An arginine on a helix of the target, a MIP18 family-like domain-containing protein from Chloroflexota, lies against the second heavy-chain loop of the starting antibody Fv. The site runs along that helix and onto a neighbouring strand. All structures and binding outcomes here are computed from models of the complex, not measured.

Target sequence: MSIENAIADLTSRIQGASPDAVIRIKQRNSEEATIRVYAPADHESTIKEIVQPITLSLLTENDLDVQVLVYDIATSLPPEE

Starting binder: VH: EVQLVESGGGVVQPGGSLRLSCAASGFTFSDYFMHWVRQAPGKGLEWVSVIGLTSGYSYYADSVKGRFSISRDDSKNSLYLQMNSLRTEDTALYYCAKQEVTFDSEDWKFHYWLDVWGQGTTVTVSS VL: QSVLTQPPSASGTPGQRVTISCSGSSSNIGYSGANWYQQLPGTAPKLLIYSNNKRPSGVPDRFSGSKSGTSASLAISGLQSEDEADYYCAAYVRGNIWVFGGGTKLTVL

The predicted pose of the binder on its target:
Amino acid sequence: MSIENAIADLTSRIQGASPDAVIRIKQRNSEEATIRVYAPADHESTIKEIVQPITLSLLTENDLDVQVLVYDIATSLPPEE
Amino acid sequence: EVQLVESGGGVVQPGGSLRLSCAASGFTFSDYFMHWVRQAPGKGLEWVSVIGLTSGYSYYADSVKGRFSISRDDSKNSLYLQMNSLRTEDTALYYCAKQEVTFDSEDWKFHYWLDVWGQGTTVTVSS
Amino acid sequence: QSVLTQPPSASGTPGQRVTISCSGSSSNIGYSGANWYQQLPGTAPKLLIYSNNKRPSGVPDRFSGSKSGTSASLAISGLQSEDEADYYCAAYVRGNIWVFGGGTKLTVL
Repeated sequence: MSIENAIADLTSRIQGASPDAVIRIKQRNSEEATIRVYAPADHESTIKEIVQPITLSLLTENDLDVQVLVYDIATSLPPEE
Repeated sequence: EVQLVESGGGVVQPGGSLRLSCAASGFTFSDYFMHWVRQAPGKGLEWVSVIGLTSGYSYYADSVKGRFSISRDDSKNSLYLQMNSLRTEDTALYYCAKQEVTFDSEDWKFHYWLDVWGQGTTVTVSS
Repeated sequence: QSVLTQPPSASGTPGQRVTISCSGSSSNIGYSGANWYQQLPGTAPKLLIYSNNKRPSGVPDRFSGSKSGTSASLAISGLQSEDEADYYCAAYVRGNIWVFGGGTKLTVL
């Protein structure tokens, strides 16, 4: 599993759970990345429930460290791209 | 070496159903997003659907939402398209395709494309 | 749904350079760039250009692509009779969907 395919998978799931979420990705190298998700506060628990088992499996089974951080879009400004 | 082979096309009446299959080989099928793309006779390419990795989300073109269902079986290296409530405008050659992705360090964005296509299976919806 | 606009036809003579435009939006080409497919008569589409301007192995270097803002362009230099085909631009659209251009029928005169 490449980190790019893993990020595409996580991004797709997050957008399915929160269609209007703003997603910012920083890939540090071929094995490490951070996904910042800016979404309505009431979507946070659903997003975390969906992604947590996947990010754990990526780390333990594929040696990929992909962190998903969720922010309330009403109180946090997404960074400029 | 990387191959996609579609099957299950045929002739059906409007309101009927068909299930298309796509057999994959030569790559780790479970690592890749998979697509259906169709082409009506004498017309251009129309994207139909995408499925993400196992238990992942699926997305559809507006023209097929609620009628078509994409699925995958990673143990069989197979992609499926269940087509219900078929209409004459669904008549087309149906291709499956494999998605690729890269992070482009020059623009700092993810780029996506369909790197391998099958030869297609024909669906004809006529009364 | 998002639309990519291509000219319906293009033509050139052997040895010339032809360009095919593809006009999109910030939600598609502006978001994730463009990719191009060649479809020879009676065959499946084949990837020609990915990531705006990159060629897969086996595609001659006379095929080139570019992007400017929300628009993309395919250029074919040294035009040959076997280049007579349909050409499609495509893009990933923000929100996990895809869109194709209407296609351009290239005739080699």

Numbering is sequential along each chain rather than by an antibody scheme. Binder residues are marked heavy-chain or light-chain. Each step is made on the running best and compared with it.

## Step 1: heavy-chain 57

Is glycine in place of heavy-chain Tyr57 worth considering?

Result: Not for binding, which is predicted to stay about the same. The CDR-H2 tyrosine rests against target Arg13 and Gly16, while glycine makes no lasting contact. Hydrogen bonds shift elsewhere, and CDR-H3 adds packing on target Ala8 and Ile25. The ring seems dispensable, perhaps because other contacts compensate. The starting design remains the running best.

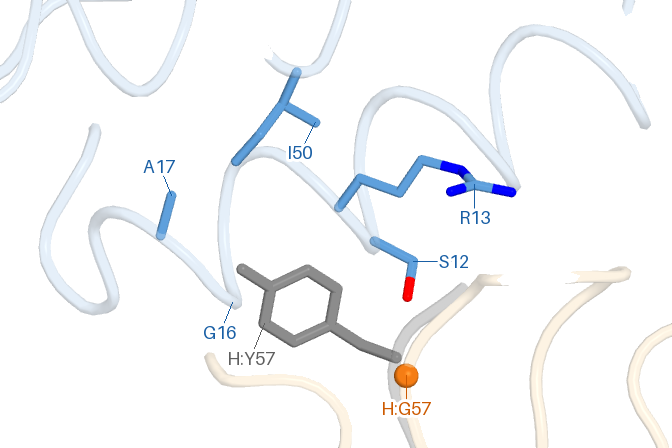
Glycine in place of heavy-chain Tyr57 near target Arg13 and Gly16, with the old side chain gray, the new one orange and target residues blue. Here and below, any dashes link polar atoms that lie close in one sampled model; a bond that most other predictions lack is treated as absent in the text.

## Step 2: light-chain 94

Does the variant with tyrosine in place of light-chain Arg94 lose affinity?

Result: No, predicted affinity is preserved. The CDR-L3 arginine only grazes target Ala21. Tyrosine hydrogen-bonds to that residue's backbone, and light-chain Asn96 gains a bond to target Ser12. Such bonds may do little more than replace bonds to water. The change is not kept.

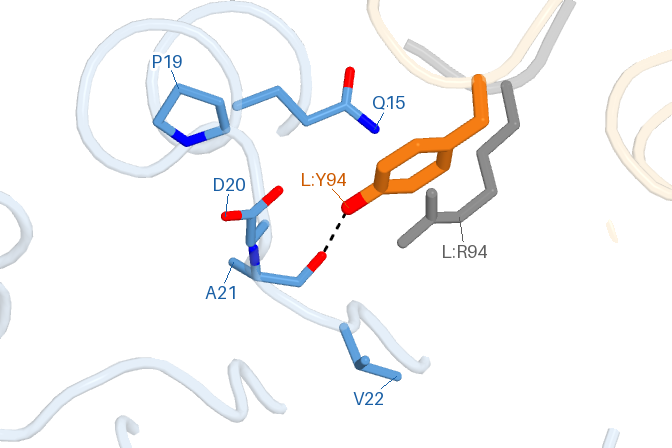
Tyrosine in place of light-chain Arg94, beside target Pro19, Ala21 and Val22.

## Step 3: heavy-chain 110

Is the interaction likely to be reinforced by leucine in place of heavy-chain Phe110?

Result: Yes, a large gain is predicted. In CDR-H3, phenylalanine lies against target Glu4, Ile7 and Ile25. Leucine keeps the isoleucines and exchanges Glu4 for Ala8, so its partners are all nonpolar. A branched side chain probably fits between helix and strand better than a flat ring.

Nearby, heavy-chain Phe103 gains packing on target Ile25 and heavy-chain Trp108 on target Arg24. The backbone of heavy-chain Asp31 bonds to target Asn5, while light-chain Asn96 loses its bond to target Gln15. This variant becomes the running best.

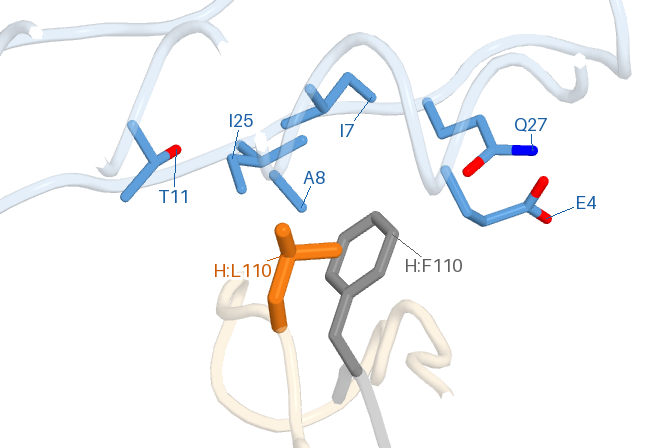
Leucine in place of heavy-chain Phe110, among target Glu4, Ile7, Ala8 and Ile25.

## Step 4: heavy-chain 107

Is the variant with threonine in place of heavy-chain Asp107 predicted to be the better binder?

Result: No, it is predicted to be comparable. The aspartate merely brushes target Arg24 and Glu81, and threonine has no persistent partner. This part of CDR-H3 seems too peripheral for its charge to matter much. Aspartate stays.

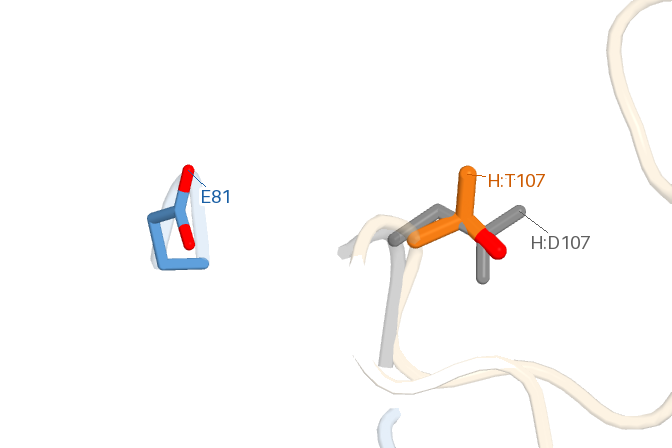
Threonine in place of heavy-chain Asp107, near target Glu81.

## Step 5: heavy-chain 109

Would leucine in place of heavy-chain Lys109 be worthwhile?

Result: Not for binding; no real difference is expected. The lysine sits near target Arg24, another positive charge. Leucine removes that pairing but makes only glancing contact with target Ile23 and Ile25. Any repulsion may be mild, since long, flexible side chains can turn toward water. Lysine stays.

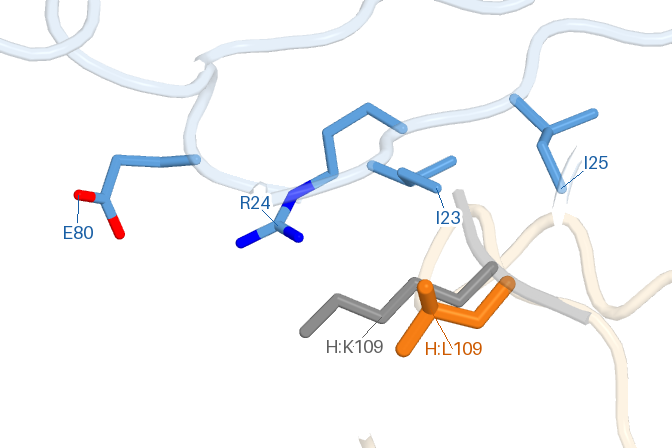
Leucine in place of heavy-chain Lys109, beside target Ile23, Arg24 and Ile25.

## Step 6: heavy-chain 33, 53 and 103, light-chain 94

Is affinity lost with lysine in place of heavy-chain Phe33, tyrosine in place of heavy-chain Leu53, aspartate in place of heavy-chain Phe103 and asparagine in place of light-chain Arg94?

Result: Yes, a large loss is predicted, and the variant cannot be placed reliably on the target. In the running best, heavy-chain Phe33 covers target Ala8, Asp9 and Ser12, and heavy-chain Leu53 meets Asp9. Heavy-chain Phe103 lies along target Ile25, Lys26 and Gln27, and light-chain Arg94 touches target Val22. Putting charges where aromatic rings packed is a plausible cause, but no single change can be blamed. None is kept.

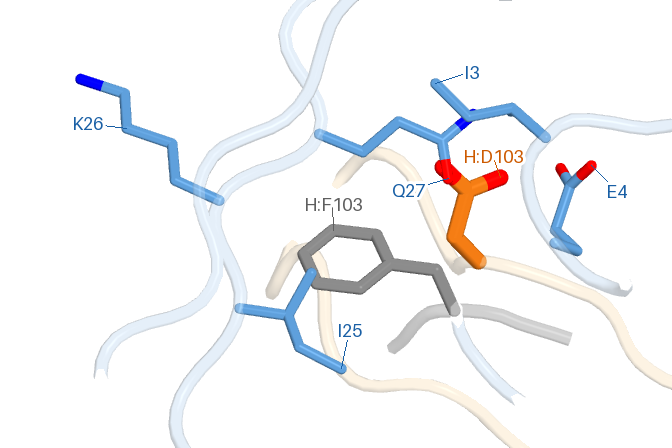
Aspartate in place of heavy-chain Phe103 near target Ile25, Lys26 and Gln27, with the variant laid onto the earlier design's pose.

## Step 7: heavy-chain 33

Is asparagine in place of heavy-chain Phe33 likely to strengthen the interaction?

Result: No, it is predicted to weaken it. The CDR-H1 ring spans target Ala8, Asp9 and Ser12, whereas asparagine holds none of them. New packing between heavy-chain Val101 and target Ala8 does not make up the difference. This face of the helix apparently favors a broad, nonpolar cover. Phenylalanine stays.

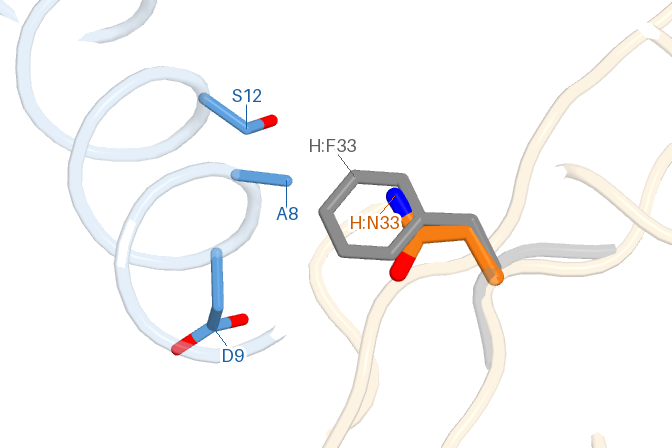
Asparagine in place of heavy-chain Phe33, facing target Ala8, Asp9 and Ser12.

## Step 8: heavy-chain 54

Does alanine in place of heavy-chain Thr54 make a better predicted binder?

Result: No, the two are predicted to be comparable. Threonine hydrogen-bonds to target Arg13 through its backbone, and alanine is left in only faint contact. That bond may be dispensable because the backbone of heavy-chain Ser55 also holds the arginine. The change is not kept.

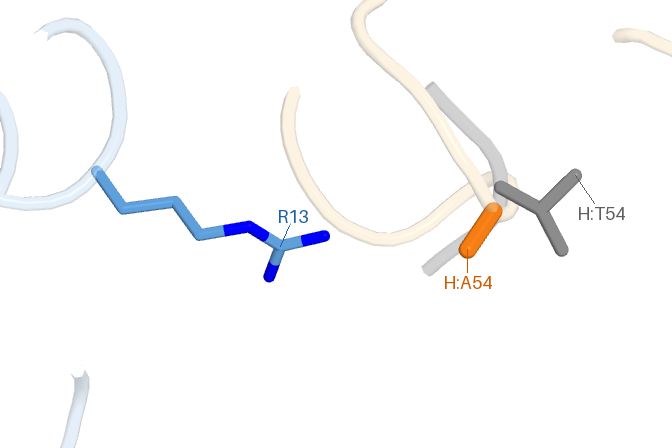
Alanine in place of heavy-chain Thr54, beside target Arg13.

## Step 9: heavy-chain 31 and 59, light-chain 92 and 94

Consider glycine in place of heavy-chain Asp31, asparagine in place of heavy-chain Tyr59, lysine in place of light-chain Tyr92 and asparagine in place of light-chain Arg94. Is the combination worth it?

Result: Probably not; binding is predicted to fall sharply. Heavy-chain Gly31 keeps the backbone bond to target Asn5 but gives up packing on Met1. Heavy-chain Asn59 loses the tyrosine's bond to the backbone of target Ser12 and its packing on Gly16. Light-chain Lys92 loses the bond to target Gln15. Light-chain Asn94 leaves target Val22 for Gln15 and the backbone of Pro19.

Heavy-chain Tyr57 also lets go of target Arg13, and light-chain Asn96 of target Ser12. Despite new packing on target Met1 and Ala8, the hold on this end of the helix seems to loosen, though the changes cannot be judged separately. All are dropped.

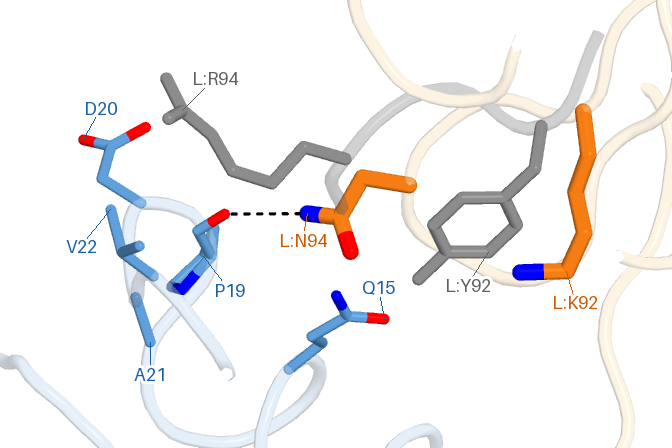
Asparagine in place of light-chain Arg94 and lysine in place of light-chain Tyr92, near target Gln15, Pro19 and Val22.

## Step 10: heavy-chain 33, 57, 59 and 107

Does affinity drop with leucine in place of heavy-chain Phe33, leucine in place of heavy-chain Tyr57, valine in place of heavy-chain Tyr59 and tyrosine in place of heavy-chain Asp107?

Result: Yes, predicted affinity drops steeply, and no trustworthy bound arrangement emerges. The original rings line the target helix from Ala8 to Gly16, while the aspartate hardly engages the target. Smaller aliphatic side chains may leave the helix poorly covered, and valine cannot make the tyrosine's bond to target Ser12. The individual effects are unknown, and the running best stands.

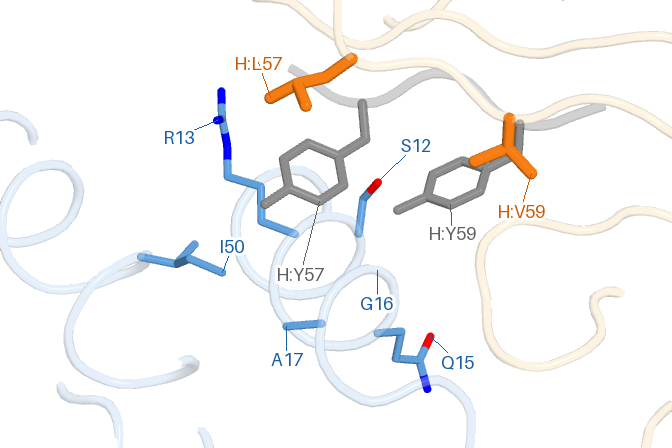
Leucine in place of heavy-chain Tyr57 and valine in place of heavy-chain Tyr59 near target Ser12, Arg13 and Gly16, with the variant laid onto the earlier design's pose.

## Step 11: heavy-chain 108

Is the interaction likely to be reinforced by glycine in place of heavy-chain Trp108?

Result: Yes, it is predicted to be reinforced. Tryptophan leans on target Arg24 and forms a backbone-to-backbone hydrogen bond with Ile25, which glycine only skims. Heavy-chain Val101 gains packing on target Ala8 and light-chain Asn96 bonds to target Gln15, but other bonds to target Asn5, Ser12 and Gln15 disappear. The contacts do not readily explain the gain; shedding bulk may let CDR-H3 settle more comfortably. This variant becomes the running best.

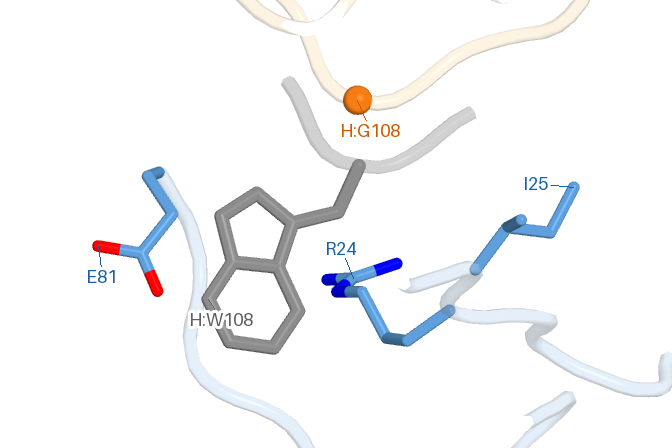
Glycine in place of heavy-chain Trp108, beside target Arg24 and Ile25.

## Step 12: heavy-chain 103, 106 and 107, light-chain 96

Is a better binder predicted with valine in place of heavy-chain Phe103, aspartate in place of heavy-chain Glu106, threonine in place of heavy-chain Asp107 and glutamine in place of light-chain Asn96?

Result: Yes, it is predicted to be better. Valine keeps the ring's contacts with target Ile25 and Gln27 and adds Ile7. Heavy-chain position 106 stays clear of the target, and the threonine just brushes target Arg24 and Glu81. Glutamine packs against target Gln15, where asparagine made a hydrogen bond.

The backbone bonds from heavy-chain Gly108 to target Ile25 and from heavy-chain Asp31 to target Asn5 return, and heavy-chain Lys109 again nears target Arg24. Heavy-chain Tyr59 loses its bond to target Ser12, and heavy-chain Val101 its packing on target Asn5. A closer fit along the strand could explain the gain, but credit belongs to the set, which is carried into the new running best.

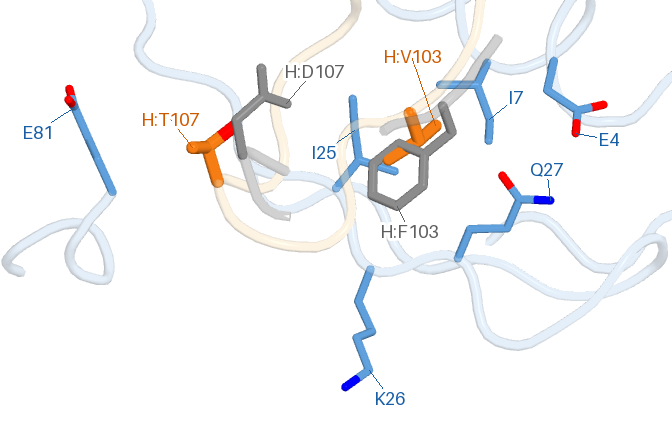
Valine in place of heavy-chain Phe103 and threonine in place of heavy-chain Asp107, near target Ile7, Ile25, Gln27 and Glu81.

## Step 13: heavy-chain 110

Is histidine in place of heavy-chain Leu110 worth making?

Result: Probably not; a large fall in binding is predicted. Leucine nestles among target Ile7, Ala8, Thr11 and Ile25, while histidine retains only the isoleucines. Heavy-chain Val103 slips off target Ile7, and light-chain Gln96 gains contact with target Ser12. Like phenylalanine, histidine is a flat ring that may fit poorly here, and burying its polar nitrogens probably adds a cost. Leucine stays.

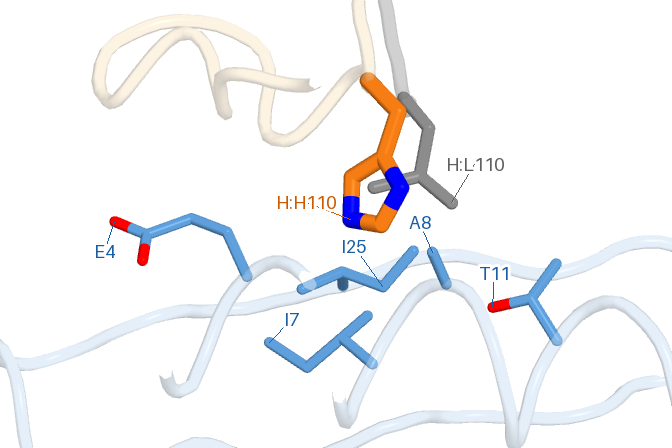
Histidine in place of heavy-chain Leu110, among target Ile7, Ala8, Thr11 and Ile25.

## Step 14: heavy-chain 108

Does the variant with serine in place of heavy-chain Gly108 lose affinity?

Result: No, affinity is expected to hold. Serine keeps the backbone bond with target Ile25 and adds packing on Arg24, while heavy-chain Val103 loses target Ile7. Since tryptophan also touched the arginine, small size seems to matter more here than that contact. Glycine stays.

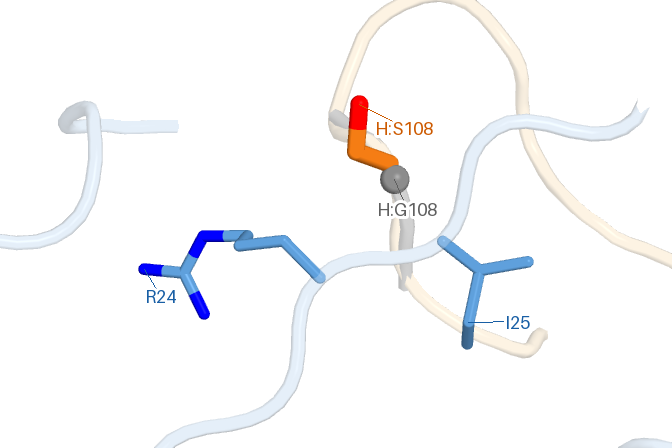
Serine in place of heavy-chain Gly108, beside target Arg24 and Ile25.

## Step 15: heavy-chain 32

Is phenylalanine in place of heavy-chain Tyr32 likely to strengthen the interaction?

Result: No, the prediction leaves it much as it is. Either CDR-H1 ring rests on target Asn5, suggesting that the hydroxyl adds little. Heavy-chain Leu53 picks up target Met1, and heavy-chain Val103 loses target Ile7. The change is not kept.

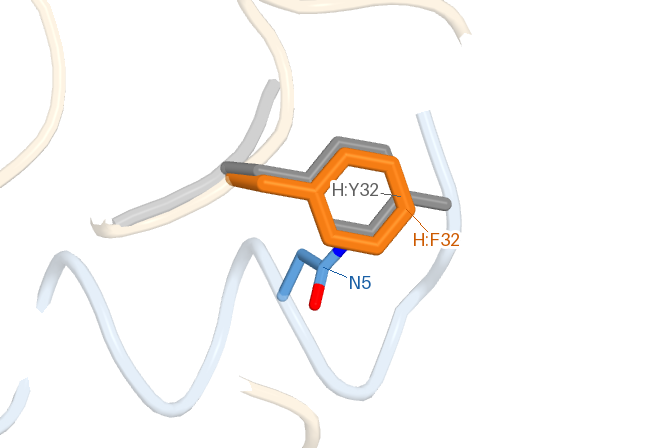
Phenylalanine in place of heavy-chain Tyr32, against target Asn5.

## Step 16: heavy-chain 32

Is the variant with histidine in place of heavy-chain Tyr32 predicted to bind better?

Result: No, it is predicted to bind comparably. Histidine makes much lighter contact with target Asn5 than tyrosine does, and heavy-chain Val103 again loses target Ile7. Close packing on that asparagine appears optional. Tyrosine stays.

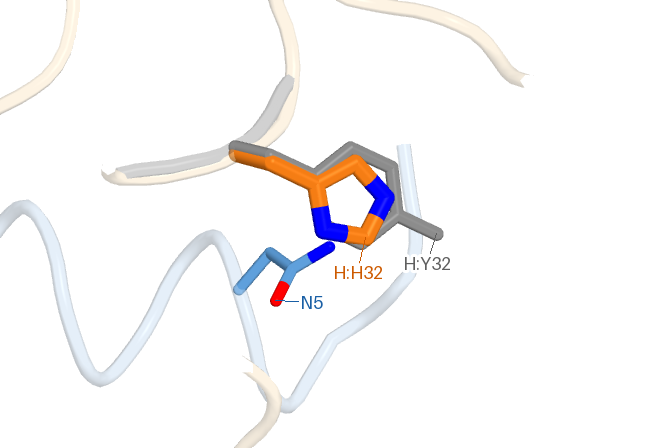
Histidine in place of heavy-chain Tyr32, near target Asn5.

## What the target wants

The best design overall comes from step 12. It carries heavy-chain Val103, Asp106, Thr107, Gly108 and Leu110 with light-chain Gln96. Its interface is modelled with confidence, and it is predicted to bind far better than the start.

Final binder: VH: EVQLVESGGGVVQPGGSLRLSCAASGFTFSDYFMHWVRQAPGKGLEWVSVIGLTSGYSYYADSVKGRFSISRDDSKNSLYLQMNSLRTEDTALYYCAKQEVTVDSDTGKLHYWLDVWGQGTTVTVSS VL: QSVLTQPPSASGTPGQRVTISCSGSSSNIGYSGANWYQQLPGTAPKLLIYSNNKRPSGVPDRFSGSKSGTSASLAISGLQSEDEADYYCAAYVRGQIWVFGGGTKLTVL

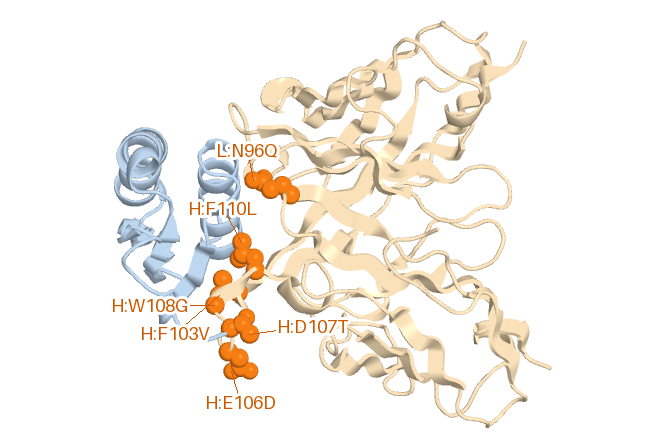
The whole final complex, with the target pale blue, the binder pale orange and side chains that differ from the start as orange spheres.

Above all, the predictions favor a branched, nonpolar side chain at heavy-chain 110, filling the space among target Ile7, Ala8, Thr11 and Ile25. They also favor a small residue at heavy-chain 108, whose backbone can pair with the target strand, and the ring of heavy-chain Phe33 across target Ala8, Asp9 and Ser12. Valine at heavy-chain 103 extends the nonpolar packing, though it is tested only alongside other changes.

Around this core, the CDR-H2 backbone holds target Arg13, light-chain Tyr92 and Gln96 meet target Gln15, and heavy-chain Lys109 forms a salt bridge with target Glu81. The single changes tried at heavy-chain 32, 54, 57, 107 and 109 and light-chain 94 make little predicted difference.

The predictions argue against phenylalanine or histidine at heavy-chain 110, tryptophan at heavy-chain 108 and a small polar residue at heavy-chain 33. They also disfavor the combinations that remove several aromatic contacts at once.